The target is a DUF2195 family protein from an unclassified Cellvibrio.

Target sequence: MAAPRFSVLAALLLCACAHSQAEKNIKVESQVEGCFTLQNIALDTSKEPVLATALININTATTDCPCKSAVMKYMAYQKKDGNNFDLLSGQFSILGKESVALPIAIQKRLIFPDIPIYLSLSCSNN

Starting binder sequence: QHESYNFRGVFPSKSAMLDLMEQALEEAKKHGLEEYQKELEKLIEEVKKAKNEKERQKVWKKLIKLYKKVKPNGVFAPFSDMFKFFYQALQ

A model of the two together, with the target as the first chain:
Amino acid sequence: MAAPRFSVLAALLLCACAHSQAEKNIKVESQVEGCFTLQNIALDTSKEPVLATALININTATTDCPCKSAVMKYMAYQKKDGNNFDLLSGQFSILGKESVALPIAIQKRLIFPDIPIYLSLSCSNN
Amino acid sequence: QHESYNFRGVFPSKSAMLDLMEQALEEAKKHGLEEYQKELEKLIEEVKKAKNEKERQKVWKKLIKLYKKVKPNGVFAPFSDMFKFFYQALQ
Repeated sequence: MAAPRFSVLAALLLCACAHSQAEKNIKVESQVEGCFTLQNIALDTSKEPVLATALININTATTDCPCKSAVMKYMAYQKKDGNNFDLLSGQFSILGKESVALPIAIQKRLIFPDIPIYLSLSCSNN
Repeated sequence: QHESYNFRGVFPSKSAMLDLMEQALEEAKKHGLEEYQKELEKLIEEVKKAKNEKERQKVWKKLIKLYKKVKPNGVFAPFSDMFKFFYQALQ
């Protein structure tokens, strides 16, 4: 007897869920896990450039690090419809650092919403 | 004082650089600042004519340094935090 009114309420909740489907993910693609890992990765879009902030956890087993220096390379990009969309790339040092703030995009509008940002990490080769 | 950023060589794509410069050019037009309009138009042409990433990186650095020259006139006000960040990173 009361089932029809519950269905209308459920439909409204589905619409609200569609509005809140935006989800931000940073997915790390590391070739340098033997050197360090990033923890507590967060995207800061409150200002430009857009930053990825993280804690640096240095691997104490230094023989596992394939890099010849503490200078690392990063590249930020997104994948959409089978294409890669490059954002920002650069280099950073892990020497004597507990945290990092990496510029990801010069403007927030260059980031596709609801799609993960890939953060590729590698040794600096130059 | 010289800030101790631990990153370097940060560089946008060609299309992102041109898009930003076109936005800055529109701001210069709004303010009637012909000298800065001419400087931005020159930088836009330099990006378009650049043959490689190294040449585009030089134009990017010129744009970041232009921020300091135009700061009092507010041309870069919509982008101020971004330019300030990269200007400090160049030091």

All structures and changes in binding described here are computational predictions, unconfirmed by measurement.

Is the F7A, L20Q, D81S variant a stronger binder than the reference, the best design so far, which here is the starting binder?

Result: No, it is predicted to be weaker, and it has no reliable bound pose. In the reference, the binder's loop residue F7 rests against target P103, L20 in helix 1 meets target I106, and D81 in helix 4 only grazes target E48. Removing a ring and making a leucine polar plausibly weakens both hydrophobic contacts.

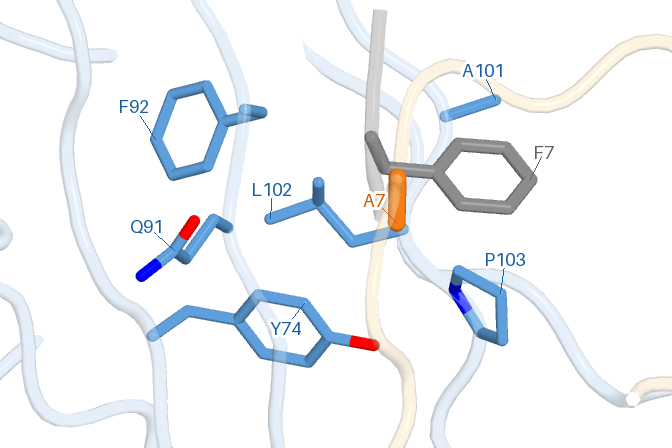
F7A is shown near target F92, A101 and P103, with the old side chain gray, the new one orange and target residues blue. Only one of the repeated predictions is pictured each time, with dashes for its possible hydrogen bonds; the discussion ignores those that don't recur across predictions.

Is the V10I, F11W, Q23M version a better binder than the reference?

Result: No, it is modelled as poorer, with an uncertain placement. Binder V10 normally sits against target L88 and P103, the F11 backbone pairs with target S89, and Q23 hydrogen-bonds to target Q107. Methionine is a poor substitute for that polar link, and the larger loop residues may crowd the target's strand.

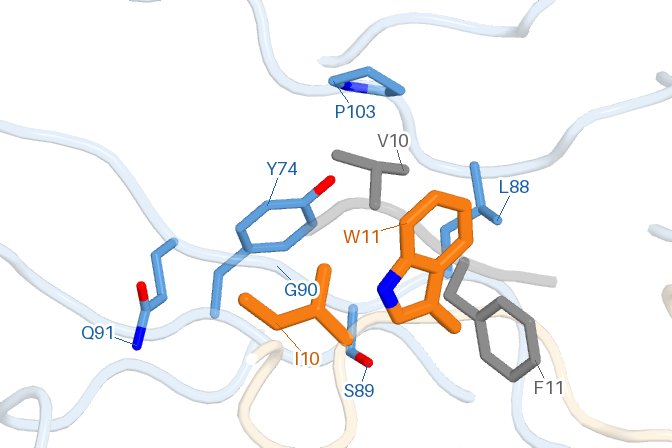
V10I and F11W, overlaid on the reference pose, appear with target L88, S89 and P103.

Which label fits F7V, R8L, G9A and F79W together: beneficial, detrimental or neutral?

Result: Detrimental, by prediction, and no dependable pose emerges. Valine offers target P103 less surface than F7 does, while leucine cannot make the side-chain hydrogen bond from binder R8 to target Q91. The binder's G9 and F79 lie only lightly against the target, near S89 and Q107 respectively, though enlarging them could also contribute.

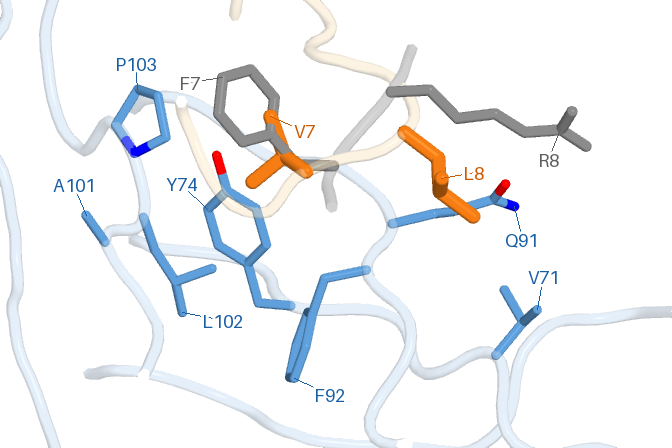
F7V and R8L are drawn with target V71, Q91, F92 and P103.

Does combining A16Y, Q23R, F79Y and F85Y tend to improve or spoil binding?

Result: It tends to spoil predicted binding, leaving the pose unresolved. Binder F85, in helix 4, lies on target P49, L51 and P103, a nonpolar patch that may not welcome a hydroxyl. Q23R also replaces the partner of target Q107 and brings positive charge near target R109, while A16Y adds bulk beside target I106 and L110.

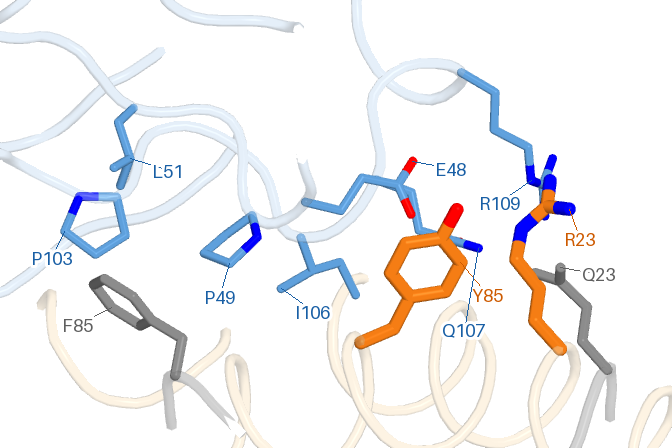
F85Y and Q23R, superimposed on the reference pose, are shown with target P49, L51, Q107 and R109.

What would you expect from applying F7H, F11G and F85I?

Result: Expect weaker binding, with no trustworthy model of the complex. The binder's F7 and F85 both contact target P103, and they give way to a more polar ring and a smaller, branched side chain. Glycine at binder position 11 may also loosen the backbone that pairs with target S89.

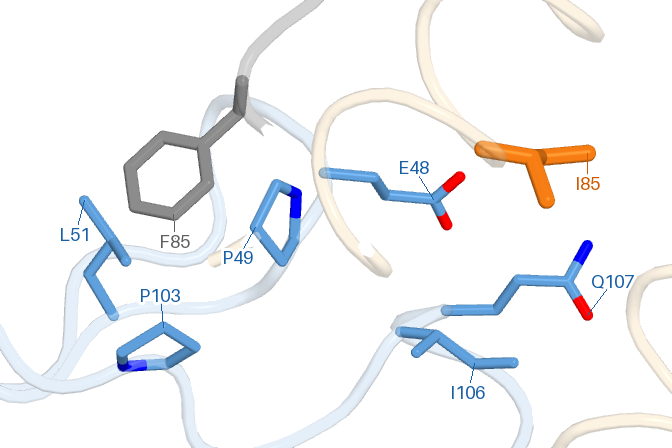
F85I is laid onto the reference pose beside target P49, L51 and P103.

Is the E3A, A16I, D19Q, D81K variant a stronger binder?

Result: No, it is computed to be weaker, and its position on the target is unclear. Binder D19, in helix 1, forms a salt bridge with target R109 that neutral glutamine cannot reproduce. That is a plausible cause, although A16I also adds bulk near target I106 and D81K reverses a charge. Binder E3 has no lasting target contact to lose.

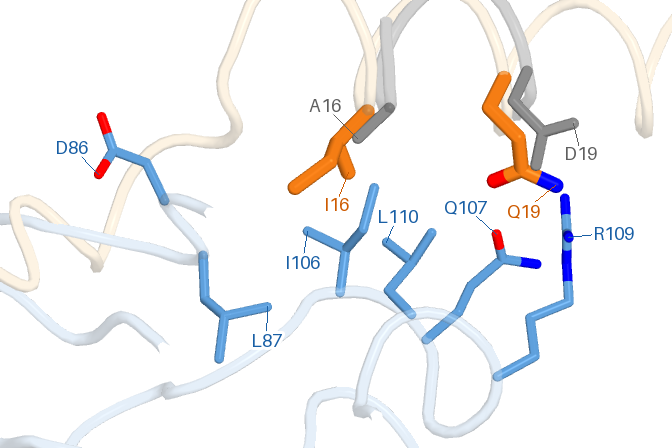
D19Q and A16I, placed on the reference pose, appear with target I106, R109 and L110.

Does the N6Q, G9A, L20P, F85K version bind better than the reference?

Result: No, the prediction is poorer binding, without a settled pose. Proline can disrupt helix 1 where binder L20 meets target I106, and lysine brings charge to the hydrophobic site of binder F85. Lengthening binder N6 may also disturb its hydrogen bonding to target S93. Any of these could account for the decline.

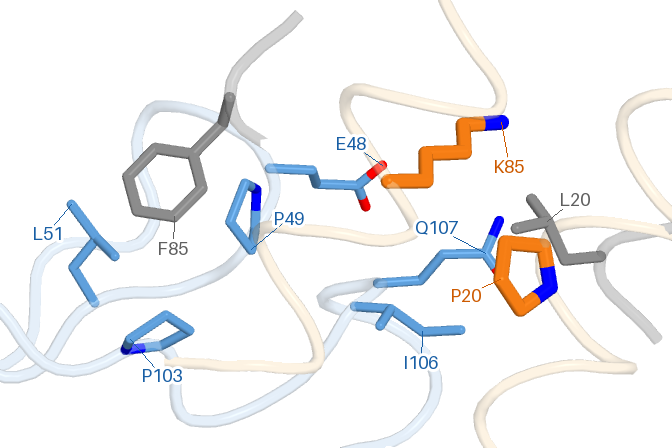
F85K and L20P are overlaid on the reference pose near target P49, L51, P103 and I106.

Is the set F7L, V10F, F11A, P12Y beneficial, detrimental or neutral?

Result: Detrimental in the model, which cannot place the variant with confidence. In the reference, binder F7, V10 and P12 together cover target P103, L88 and I106. The replacements remain largely hydrophobic, so the problem may be shape: large rings replace compact residues, and the loop loses proline's rigidity.

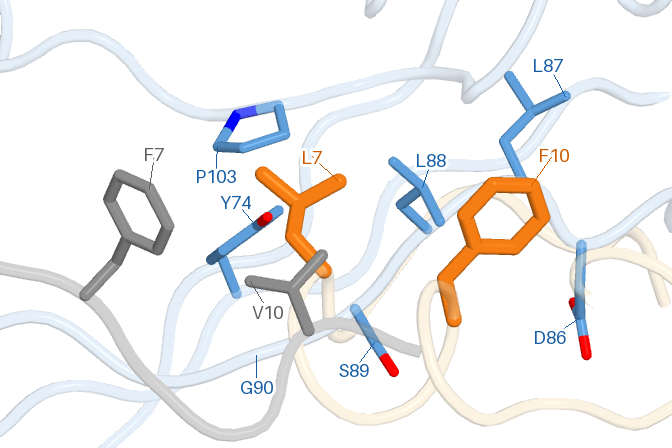
F7L and V10F, superimposed on the reference pose, are drawn with target Y74, L88 and P103.

Do N6I, V10A and D81E together improve or spoil binding?

Result: They are predicted to spoil it, and the bound arrangement is uncertain. Binder N6 hydrogen-bonds to the backbone of target S93 and rests against target K97, and isoleucine has no polar side chain to offer there. Alanine at binder position 10 would reach less far toward target L88 and P103. The effect of D81E cannot be separated from these.

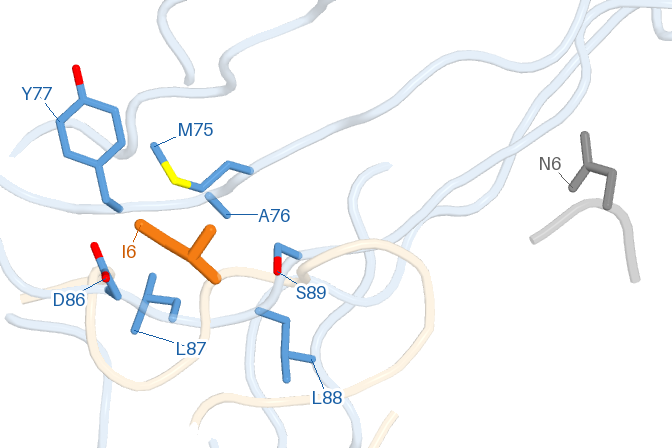
N6I is laid onto the reference pose, with target Y77, L87, L88 and S89 drawn.

What should happen if R8S, A16V, D81E and F85Y are applied?

Result: Expect weaker binding, again without a credible pose. Serine is probably too short to reach target Q91 as binder R8 does, and F85Y again brings a hydroxyl to the patch around target L51. A16V and D81E alter residues that only brush the target, and their share is unknown.

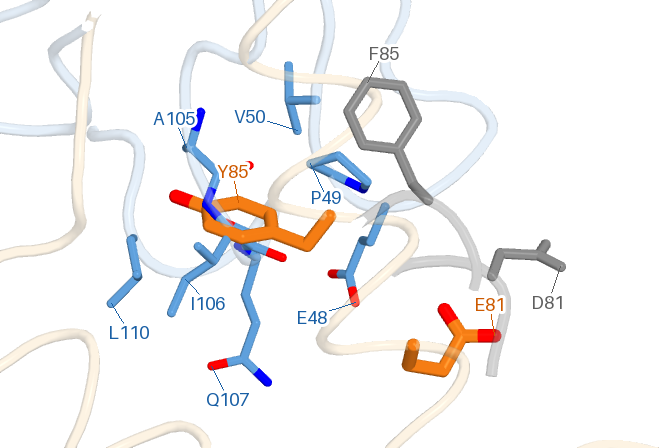
F85Y and D81E, overlaid on the reference pose, appear with target E48, P49 and I106.

Is the E3P, R8F, F11H variant a stronger binder?

Result: Yes, it is predicted to be far stronger, and it becomes the reference. Binder F8 gives up arginine's side-chain hydrogen bond to target Q91 but keeps the backbone pairing, and its ring lies against target V71, Q91 and F92. Covering this largely nonpolar surface is the likeliest source of the gain, though the substitution is not tested alone. Binder H11 only skims target L87, L88 and S89, and P3 makes no steady contact.

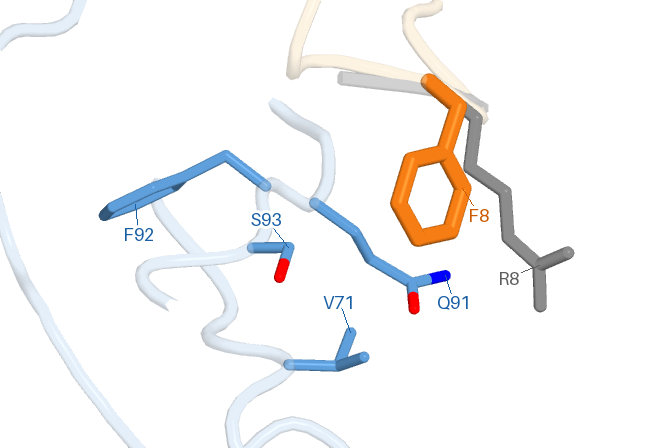
R8F is shown with target V71, Q91, F92 and S93.

Is the E53D, I64L, P78K, D81E version better than this new reference?

Result: Yes, it is modelled as the better binder, and all four substitutions carry forward. Where binder D81 only grazes target E48, the longer E81 hydrogen-bonds to that residue's backbone and rests against target K47. This may help, although D81E also appears in earlier, weaker variants. Binder D53, in helix 3, just reaches target K73, while L64 and K78 have no steady contact.

Elsewhere, binder Y5 gains contact with target A101, and H11 with target S89. Binder V10 loses its packing against target P103, and P12 against target L88.

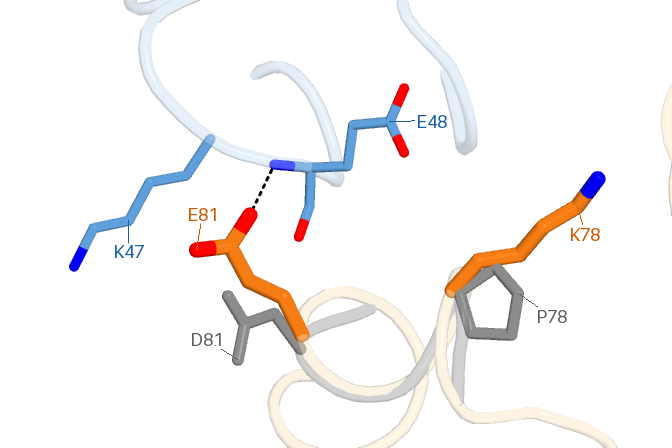
D81E and P78K are drawn with target K47 and E48.

How would you label Y5N, F8M and E81Y: beneficial, detrimental or neutral?

Result: Strongly detrimental by prediction, with no reliable pose. The binder loses the ring that meets target A101 and the ring that covers target V71 and F92. Flexible methionine may not replace the flat face of F8, and tyrosine may fit poorly where binder E81 meets target K47 and E48.

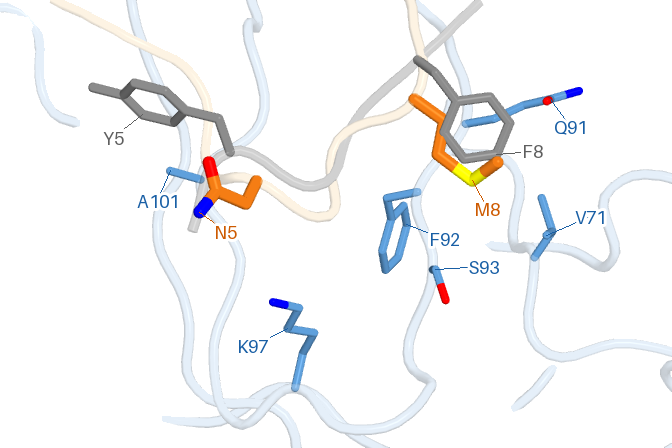
F8M and Y5N appear with target V71, Q91, F92 and A101.

Does the combination G9F, D19E, F86W tend to improve or spoil binding?

Result: It spoils predicted binding badly, and the pose is unresolved. Binder G9 lies beside target S89, G90 and Q91, possibly with no room for a ring. Tryptophan may overfill the site where binder F86, in helix 4, meets target P49, P103 and I106. D19E keeps the charge but could shift the salt bridge to target R109.

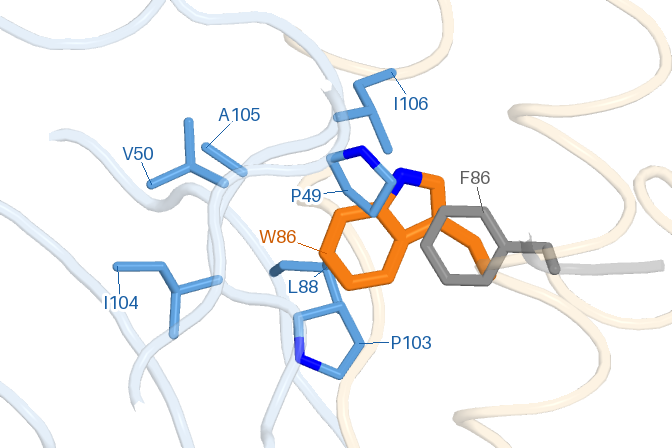
F86W is superimposed on the reference pose near target P49, P103 and I106.

What would you expect from N6Q, V10L and L20I?

Result: Expect weaker binding. Binder Q6 still rests against target K97 but loses the hydrogen bond to the target's S93 backbone. Binder L10 adds target Y74 and P103 to its L88 contact, and I20 stays on target I106.

The rest of the binder's loop readjusts: F7 gains target F92 and L102, and H11 trades packing for a hydrogen bond at target S89, but Y5 loses target A101 and F8 loses target F92. The new contacts apparently do not make up for those lost.

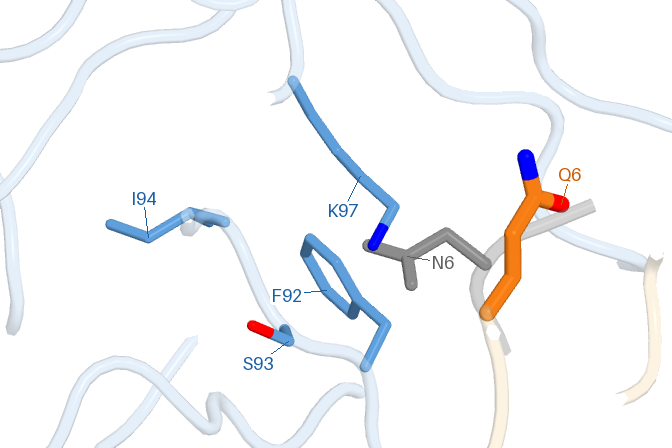
N6Q is shown with target F92, S93, I94 and K97.

Is the Y5F, H11K, E81S variant a stronger binder?

Result: Yes, it is computed to be stronger, and it becomes the reference. Binder F5 stays on target A101, and K11 keeps the backbone pairing with target S89, though not histidine's packing. Binder S81 retains a hydrogen bond to the target's E48 backbone while losing target K47, and binder A16 gains target L110. These modest shifts do not clearly explain the gain, though serine avoids placing a negative charge beside target E48.

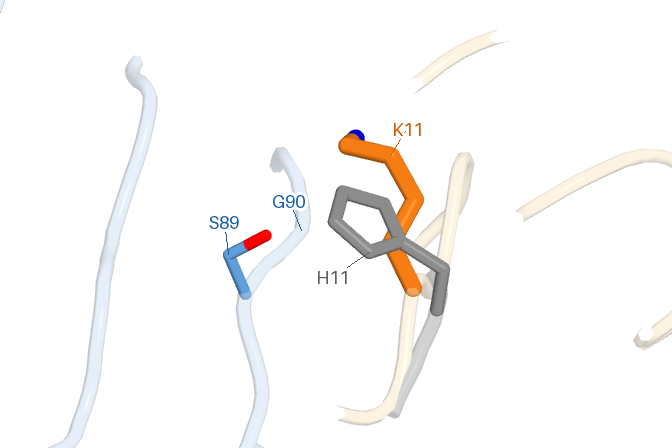
H11K is drawn with target S89 and G90.

Does the Q1V, F5I, F8S, F85W version bind better than the reference?

Result: No, it is predicted to be far poorer, with no dependable pose. Serine cannot cover target V71 and F92 as binder F8 does, and tryptophan may be too large for the site at target P49, L51 and P103. F5I also removes the ring on target A101, whereas binder Q1 has no steady contact.

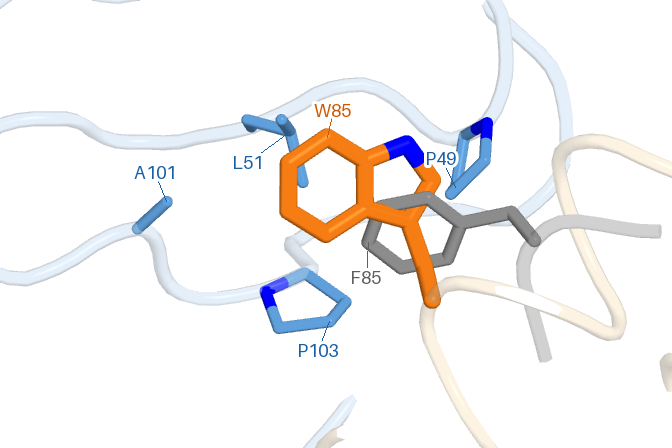
F85W appears with target P49, L51, A101 and P103.

Is the set S4G, F8R, K11F beneficial, detrimental or neutral?

Result: Detrimental in the prediction, so the reference stands. Binder R8 keeps its backbone pairing and packing with target Q91 but loses target V71 and F92. Binder F11 keeps its backbone bond to target S89 and adds packing there, while G4 loses serine's faint contact with target K97 and A101. The decline supports the inference that phenylalanine matters at binder position 8.

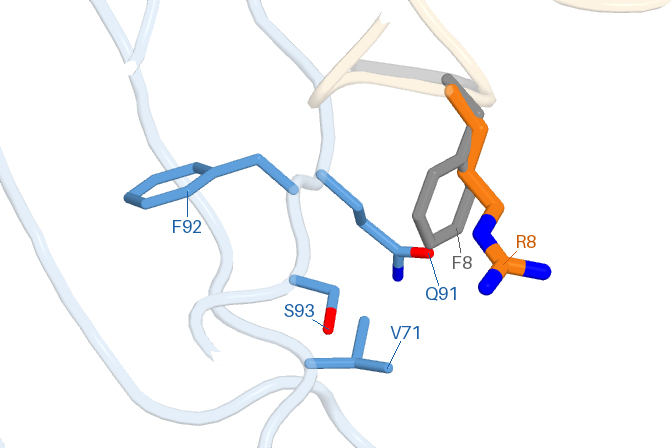
F8R is shown with target V71, Q91, F92 and S93.

The best design overall carries E3P, Y5F, R8F, F11K, E53D, I64L, P78K and D81S relative to the start. It is predicted to bind far better than the starting binder, with a confidently modelled interface.

Final binder sequence: QHPSFNFFGVKPSKSAMLDLMEQALEEAKKHGLEEYQKELEKLIEEVKKAKNDKERQKVWKKLLKLYKKVKPNGVFAKFSSMFKFFYQALQ

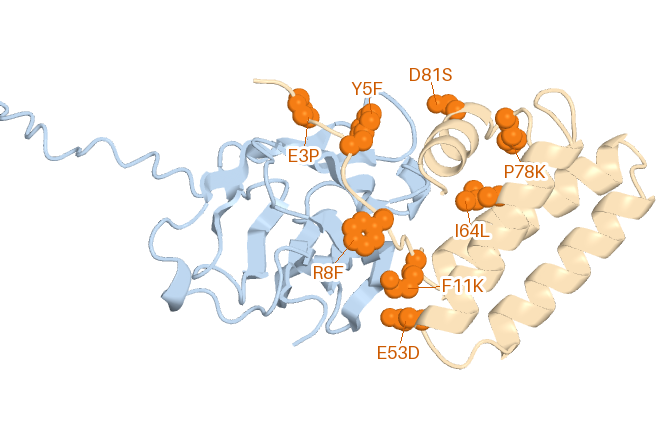
The final complex is shown with the target pale blue, the binder pale orange and the side chains that differ from the start as orange spheres.

The predictions favor a binder loop that hydrogen-bonds along the target's strand: N6 to target S93, F8 to Q91, K11 to S89, and S13 to D86 and L87. Phenylalanine at binder position 8, covering target V71 and F92, is the best-supported improvement. Around it, the favored residues are aromatic rings at 5 and 7 for target A101 and P103, glycine at 9, and compact V10 and P12 for target L88 and I106. Position 11 binds mainly through its backbone and can be polar.

In the binder's helices, the predictions favor hydrophobic A16, L20, W60, M82 and F86 around target I106, and F85 on target P49, L51 and P103. Binder D19 supplies a negative charge for target R109, Q23 a hydrogen bond to target Q107, and S81 a small polar partner for the target's E48 backbone.

Because substitutions always come in groups, individual verdicts remain inferences. With that caution, the predictions argue against replacing binder F7, F8 or F85, even with other hydrophobic residues, against enlarging G9, A16 or F86, and against altering N6, V10, D19, L20 or Q23.